# A nanobody against the mannitol-specific cryptic phosphotransferase enzyme IIA component

Target, from Escherichia coli O157:H7: MRLSDYFPESSISVIHSAKDWQEAIDFSMVSLLDKNYISENYIQAIKDSTINNGPYYILAPGVAMPHARPECGALKTGMSLTLLEQGVYFPGNDEPIKLLIGLSAADADSHIGAIQALSELLCEEEILEQLLTASSEKQLADIISRG

Starting nanobody, numbered sequentially: QVQLVETGGGLVQPGGSLRLSCTASGFNFEIFAMNWVRQAPGKGLEWLSGIGGLDDKTYYADSVKGRFTISRDNAKNTLYLQMNSLQPDDTAVYFCAKPRIFDTKPGFNPKRKYYWGQGTQVTVSS

Modelled complex:
Amino acid sequence: MRLSDYFPESSISVIHSAKDWQEAIDFSMVSLLDKNYISENYIQAIKDSTINNGPYYILAPGVAMPHARPECGALKTGMSLTLLEQGVYFPGNDEPIKLLIGLSAADADSHIGAIQALSELLCEEEILEQLLTASSEKQLADIISRG
Amino acid sequence: QVQLVETGGGLVQPGGSLRLSCTASGFNFEIFAMNWVRQAPGKGLEWLSGIGGLDDKTYYADSVKGRFTISRDNAKNTLYLQMNSLQPDDTAVYFCAKPRIFDTKPGFNPKRKYYWGQGTQVTVSS
């Protein structure tokens, strides 16, 4: 399964700013919520885990992969991509987050497959820099399709 | 923030054994590849072993294959290196290393940046 196959229509967005890290999570999850990939409880579980355990889902400077356990409300396997032009600080992290990769994985095999597909793209610093400096949803989508 | 803490070093006689531990925090430990690297006195960094994120597949440099065993306990966020049949030329500071960017495949790439712990000293002598 290619990386681009995980992204439903309208799941890639560029947003100017978020009020705080919680609104950034909302932005990252709204397309998955609207298409019934996740429940509202799933979004709240991400926020609660961040408060209780910190943003363990930070993958690299400026990059986070918000997600929760499937039993918290992951209904279908899919991803979203949200680029904030103005980064936002997460609790306990001293670098702003600009790129949020929302992840819903309905089971363990889908979880592994999705993360492996993502790592094949994100392990290259040039690709990561291109994502972080993109200026349009089309540029982001083009980079994702290379995976 | 990413933190790595190596422990378990010490003084051991030739032929002896040690088990190193690396406790990790501040990141999703189970999905990242993790590596053991050492620096002997007056020498550069030498990659010893790595373990993959997710698949836990293990890899070893020829110099340690058969003597060292890497493992991880994702529930404890801890990386291990079991070292057997230690020789004087294994004397070094041992570090665990996490790639700065996301990677599930282990290895040591000198063009990449890593987070390191403070290291743990292993001394093999009579």

All structures and binding outcomes here are predictions, untested by experiment.

## Asn28Thr, Ile31Leu and Ile101Gly

In the binder's CDR1, Asn28 contacts target Tyr56 and Ile31 meets target Ile115. In CDR3, Ile101 rests against target Ala60, Cys123 and Glu125. Together, the mutations boost predicted binding, and this candidate becomes the template for further mutation.

Thr28 still holds target Tyr56, while Leu31 and Gly101 make only glancing contacts. Binder Phe102 gains backbone hydrogen bonds with target Leu122 and Cys123, and binder Arg112 a salt bridge with target Glu124, suggesting a better-seated CDR3.

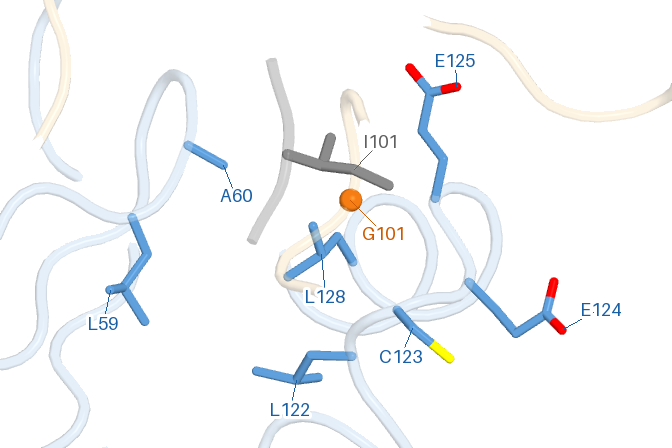
Ile101Gly, with the old side chain gray, the new residue orange and target residues, including Leu122, Cys123 and Glu125, blue. Here and below, any dashes link polar atoms that lie close in one sampled model; the text follows the consensus of the predictions, so the two can differ.

## Phe32Arg

Binder Phe32, in CDR1, lies against target Leu59. The arginine variant should bind far less tightly than the template. It cannot be placed reliably, perhaps because a charge suits this hydrophobic contact poorly.

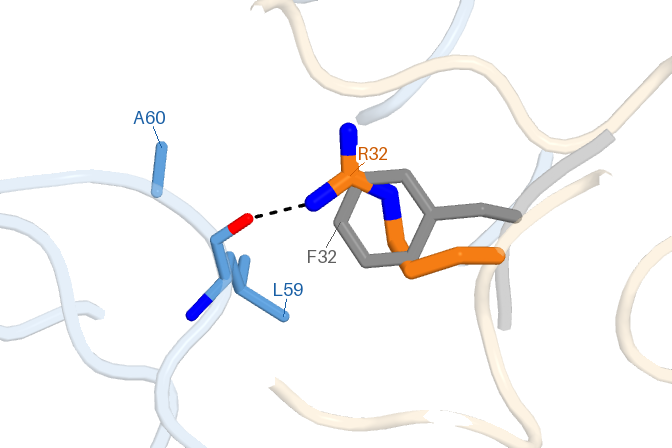
Phe32Arg beside target Leu59 and Ala60.

## Asp103Tyr

Binder Asp103, in CDR3, rests on target Cys123. With tyrosine here, predicted binding is poorer. The new side chain hydrogen-bonds to target Glu125, but the binder shifts, and its Phe102 loses target Ile115 and the backbone bond to Leu122. Accommodating the ring apparently unseats its neighbor.

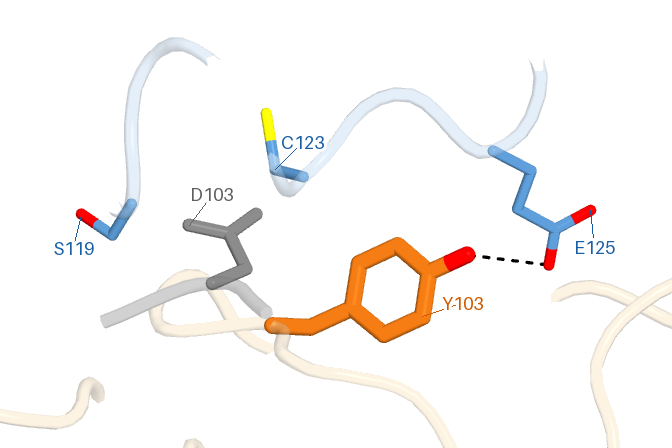
Asp103Tyr beside target Ser119, Cys123 and Glu125.

## Asp55Glu, Arg100Leu and Lys113Asn

Binder Asp55, in CDR2, grazes target Gln116. In CDR3, Arg100 leans on target Glu125, which binder Lys113 only brushes. This candidate is predicted to bind far less tightly than the template. No dependable pose emerges to show which mutation is responsible.

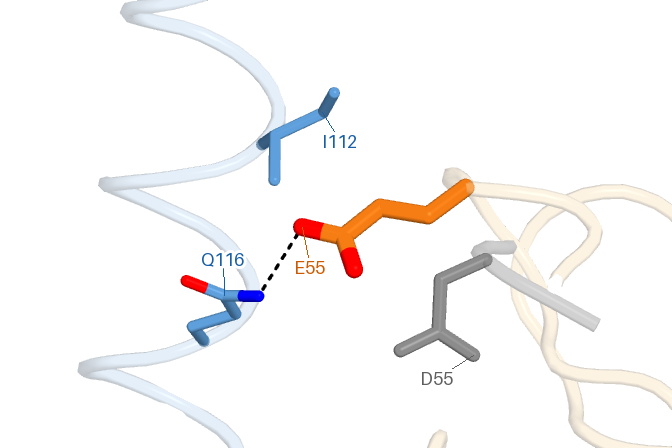
Asp55Glu beside target Ile112 and Gln116.

## Gly101Ile

Binder Gly101 skims target Leu122, Cys123, Glu125 and Leu128. Relative to the template, restoring isoleucine reduces predicted binding. It adds packing, but the backbone bond to target Leu122 and the salt bridge to target Glu124 disappear. Glycine probably lets the loop settle where those bonds can form.

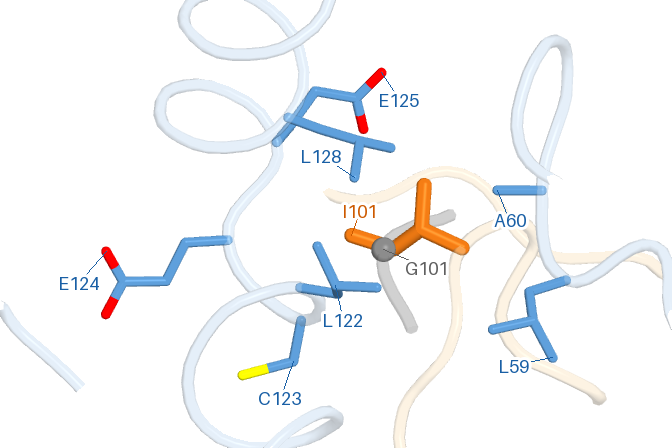
Gly101Ile beside target Leu122, Cys123, Glu124 and Glu125.

## Leu54Tyr, Asp103Arg and Thr104Gln

Binder Leu54, in CDR2, contacts target Ile115. In CDR3, Asp103 meets target Cys123 and Thr104 hydrogen-bonds to target Ser119. After these mutations, the binder is expected to bind much more loosely. Its placement is uncertain, though three larger side chains could crowd the target helix.

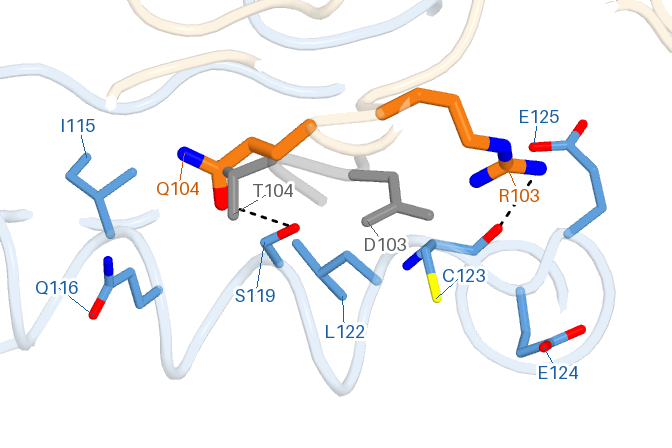
Thr104Gln and Asp103Arg beside target Ser119 and Cys123.

## Leu54Tyr, Gly101Leu and Thr104Ser

Binder Leu54 and Thr104 meet target Ile115 and Ser119, respectively, while binder Gly101 sits lightly near target Cys123. The combined effect is a sharp reduction in predicted binding.

Tyr54 hydrogen-bonds to target His67 and His111, and Ser104 keeps the bond to target Ser119. However, Leu101 lies against target residues 123 to 125, and binder Phe102 loses its backbone bonds. Bulk at 101 plausibly contributes, as with isoleucine, but is not isolated here.

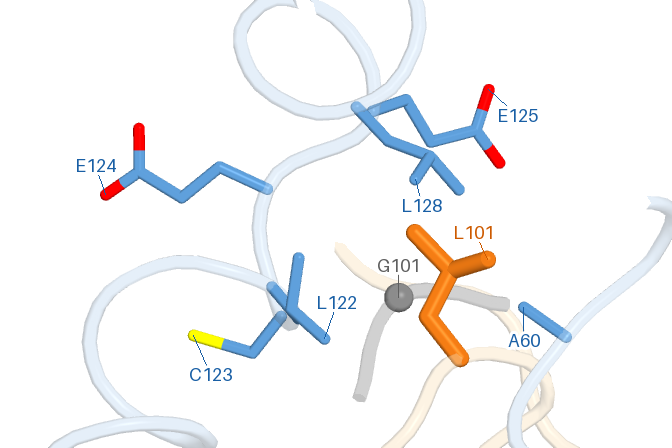
Gly101Leu beside target Cys123, Glu124 and Glu125.

## Phe32Met

Binder Phe32 presses against target Leu59. The methionine variant should bind about as well as the template, which is retained. Methionine preserves the contact, suggesting that it needs no aromatic ring.

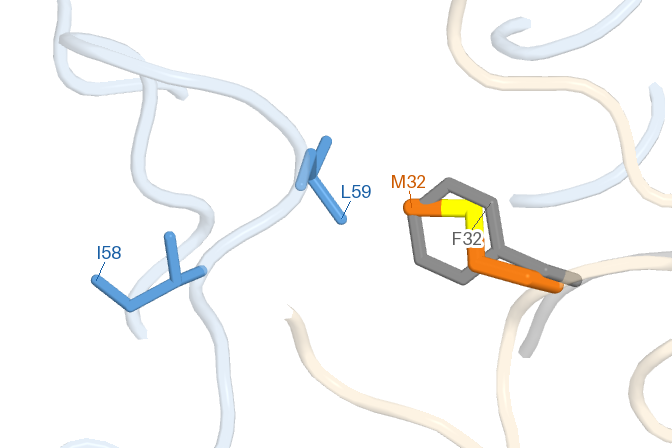
Phe32Met beside target Ile58 and Leu59.

## Thr28Trp, Phe102Val and Lys113His

Binder Thr28 holds target Tyr56, and binder Lys113 brushes target Glu125. Binder Phe102 nestles among target Leu59, Ile115, Leu118, Ser119 and Leu122. With these mutations, binding is expected to be poorer.

Trp28 spreads over the target's Tyr56 loop, and His113 hydrogen-bonds to target Glu125. Val102 keeps the backbone bonds but no longer reaches target Ile115, Leu118 or Ser119, and binder Thr104 also loses Ser119. These losses along the helix seem to outweigh the gains.

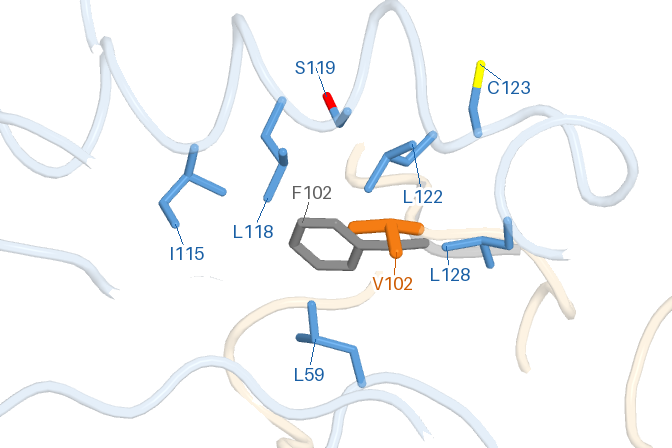
Phe102Val beside target Leu59, Ile115, Leu118 and Leu122.

## Leu31Met, Phe102Trp and Thr104Leu

Binder Leu31 grazes target Leu59, Met65 and Ile115. In CDR3, Phe102 sits between target Leu59 and the helix, and Thr104 bonds to target Ser119. By prediction, this candidate may well bind far less tightly than the template. It finds no convincing pose. Tryptophan may be too large and leucine lacks threonine's hydroxyl, but neither effect is tested alone.

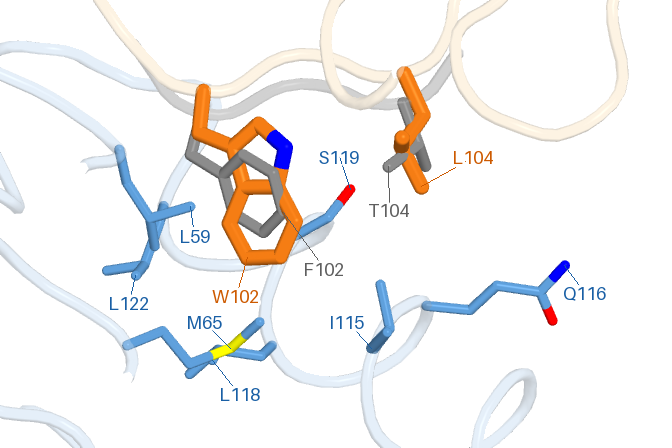
Phe102Trp and Thr104Leu beside target Leu59, Ile115 and Ser119.

## Asp103Val

Binder Asp103 abuts target Cys123. Compared with the template, valine lowers predicted binding. It scarcely reaches Cys123, the binder shifts, and its Phe102 loses target Ile115 and Leu122. A branched, nonpolar side chain seems to fit poorly here.

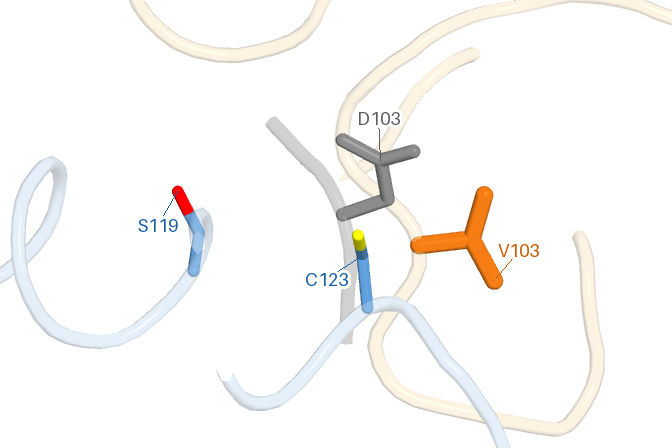
Asp103Val beside target Ser119 and Cys123.

## Phe32Tyr, Arg100Gly and Arg112Asn

Binder Phe32 and Arg100 contact target Leu59 and Glu125, respectively, and binder Arg112 pairs with target Glu124. After these mutations, the binder is expected to bind much as before, and the template stays.

Tyr32 and Asn112 hydrogen-bond to the target backbone at Leu59 and Cys123, while Gly100 makes little contact. Binder Lys111 takes over the salt bridge, which may offset the loss of the arginines.

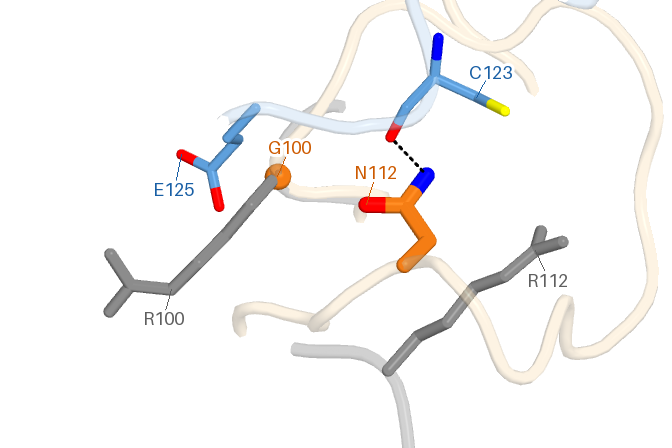
Arg112Asn and Arg100Gly beside target Cys123 and Glu125, with the old binder laid onto the new pose.

## Leu31Tyr, Phe32Asn and Asp103Gly

Binder Leu31 skims target Leu59, Met65 and Ile115, while binder Phe32 and Asp103 rest on target Leu59 and Cys123, respectively. The net effect is weaker predicted binding. Tyr31 adds packing and a hydrogen bond to target His67, but Asn32 and Gly103 hardly engage their partners, possibly costing more than tyrosine supplies.

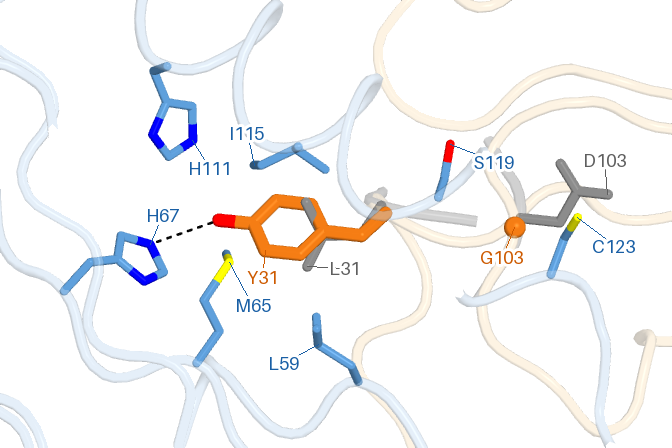
Leu31Tyr and Asp103Gly beside target Leu59, His67 and Cys123.

## Asp103Lys

This mutation reverses the charge of binder Asp103, next to target Cys123. The variant should bind less tightly than the template. Lysine hydrogen-bonds to the Cys123 backbone, yet the binder shifts and its Phe102 leaves target Ile115 and Leu122. Since neutral tyrosine and valine also move the binder, shape may matter more than charge.

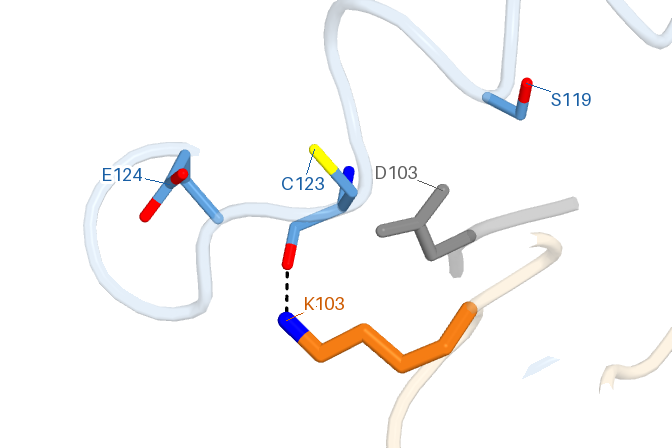
Asp103Lys beside target Ser119, Cys123 and Glu124.

## Leu54Ile, Asp103Ser and Lys111Asn

Binder Leu54 and Asp103 touch target Ile115 and Cys123, respectively, while Lys111 in CDR3 has no steady partner. With these mutations, predicted binding is better, and this candidate becomes the template.

Ile54 reaches target Ile112 as well as Ile115, Ser103 maintains contact with target Cys123, and binder Asn111 stays free. Broader hydrophobic packing and a compact residue at 103 may both help, but their shares are unknown.

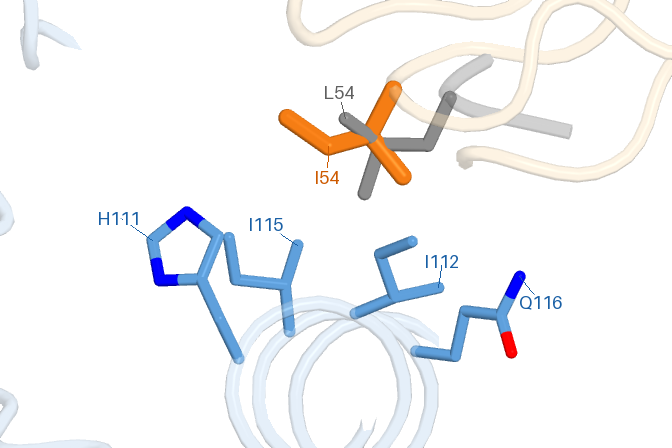
Leu54Ile beside target Ile112 and Ile115.

## Phe29Leu

Binder Phe29, in CDR1, makes no lasting target contact. Taken alone, Phe29Leu is predicted to tighten binding, and it joins the template. Leucine also lacks a steady partner, and the salt bridge to target Glu124 is lost, so the contacts do not explain the gain.

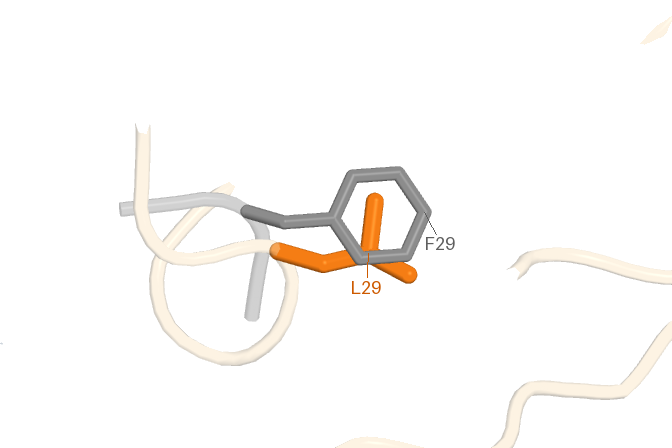
Phe29Leu, with no target residue close enough to draw.

## Leu31Ile, Arg100Gly and Ser103Asp

Binder Leu31 now rests on target Tyr57. In CDR3, Arg100 meets target Glu125 and Ser103 brushes target Ser119 and Cys123. Relative to the template, these mutations reduce predicted binding.

Asp103 contacts target Cys123, and salt bridges form to target Glu120 and Glu124, but Ile31 and Gly100 only graze the target. Lost packing may be responsible, although Gly100 is tolerated in an earlier combination.

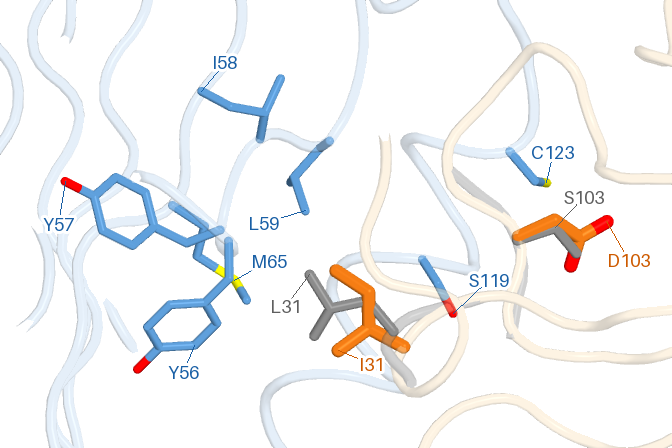
Leu31Ile and Ser103Asp beside target Tyr57, Leu59 and Cys123.

## Ala33Gly

Binder Ala33, in CDR1, has no steady target partner. After Ala33Gly, the binder is expected to bind far more loosely. Glycine has no partner either, but binder Asp55 loses its hydrogen bond to target Gln116, and binder Thr104 its packing against target Ser119. The methyl group may help keep the binding loops in shape.

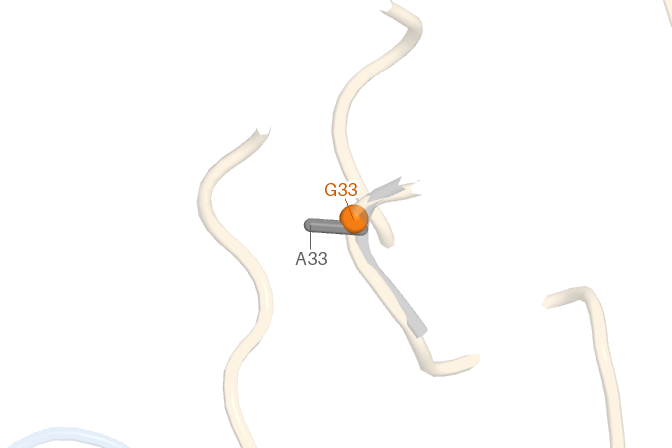
Ala33Gly, with no target residue close enough to draw.

## The resulting design

The best candidate carries Asn28Thr, Phe29Leu, Ile31Leu, Leu54Ile, Ile101Gly, Asp103Ser and Lys111Asn. Its interface is confidently modelled, and its predicted binding is far better than that of the starting nanobody.

Final sequence: QVQLVETGGGLVQPGGSLRLSCTASGFTLELFAMNWVRQAPGKGLEWLSGIGGIDDKTYYADSVKGRFTISRDNAKNTLYLQMNSLQPDDTAVYFCAKPRGFSTKPGFNPNRKYYWGQGTQVTVSS

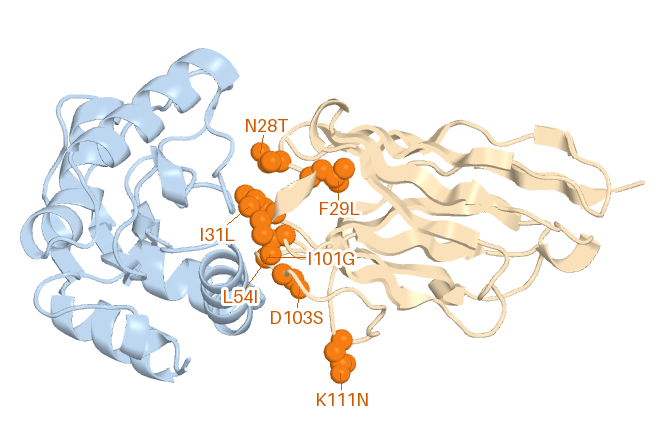
The final complex, with the target pale blue, the binder pale orange and mutated side chains as orange spheres.

## What this target wants

The predictions favor a binder anchored by Phe102, its ring between target Leu59 and the helix spanning Ile115 to Leu122, and its backbone bonded to target Leu122 and Cys123. Around this anchor, they favor glycine at binder position 101, a compact polar residue such as serine at 103, and threonine at 104 to hydrogen-bond with target Ser119.

In the favored CDR2, Ile54 covers target His111, Ile112 and Ile115, and Asp55 bonds to target Gln116. In CDR1, Thr28 and Leu31 engage target Tyr56 and Tyr57, while position 32 suits a sizeable, uncharged side chain against target Leu59. Binder Leu29 and Ala33 are preferred even without steady contacts.

The predictions argue against arginine at binder position 32, glycine at 33, bulk at 101, and tyrosine, valine or lysine at 103. Replacing Phe102 also fares poorly, though it is tried only alongside other mutations. In these models, added contacts elsewhere do not make up for unseating that anchor.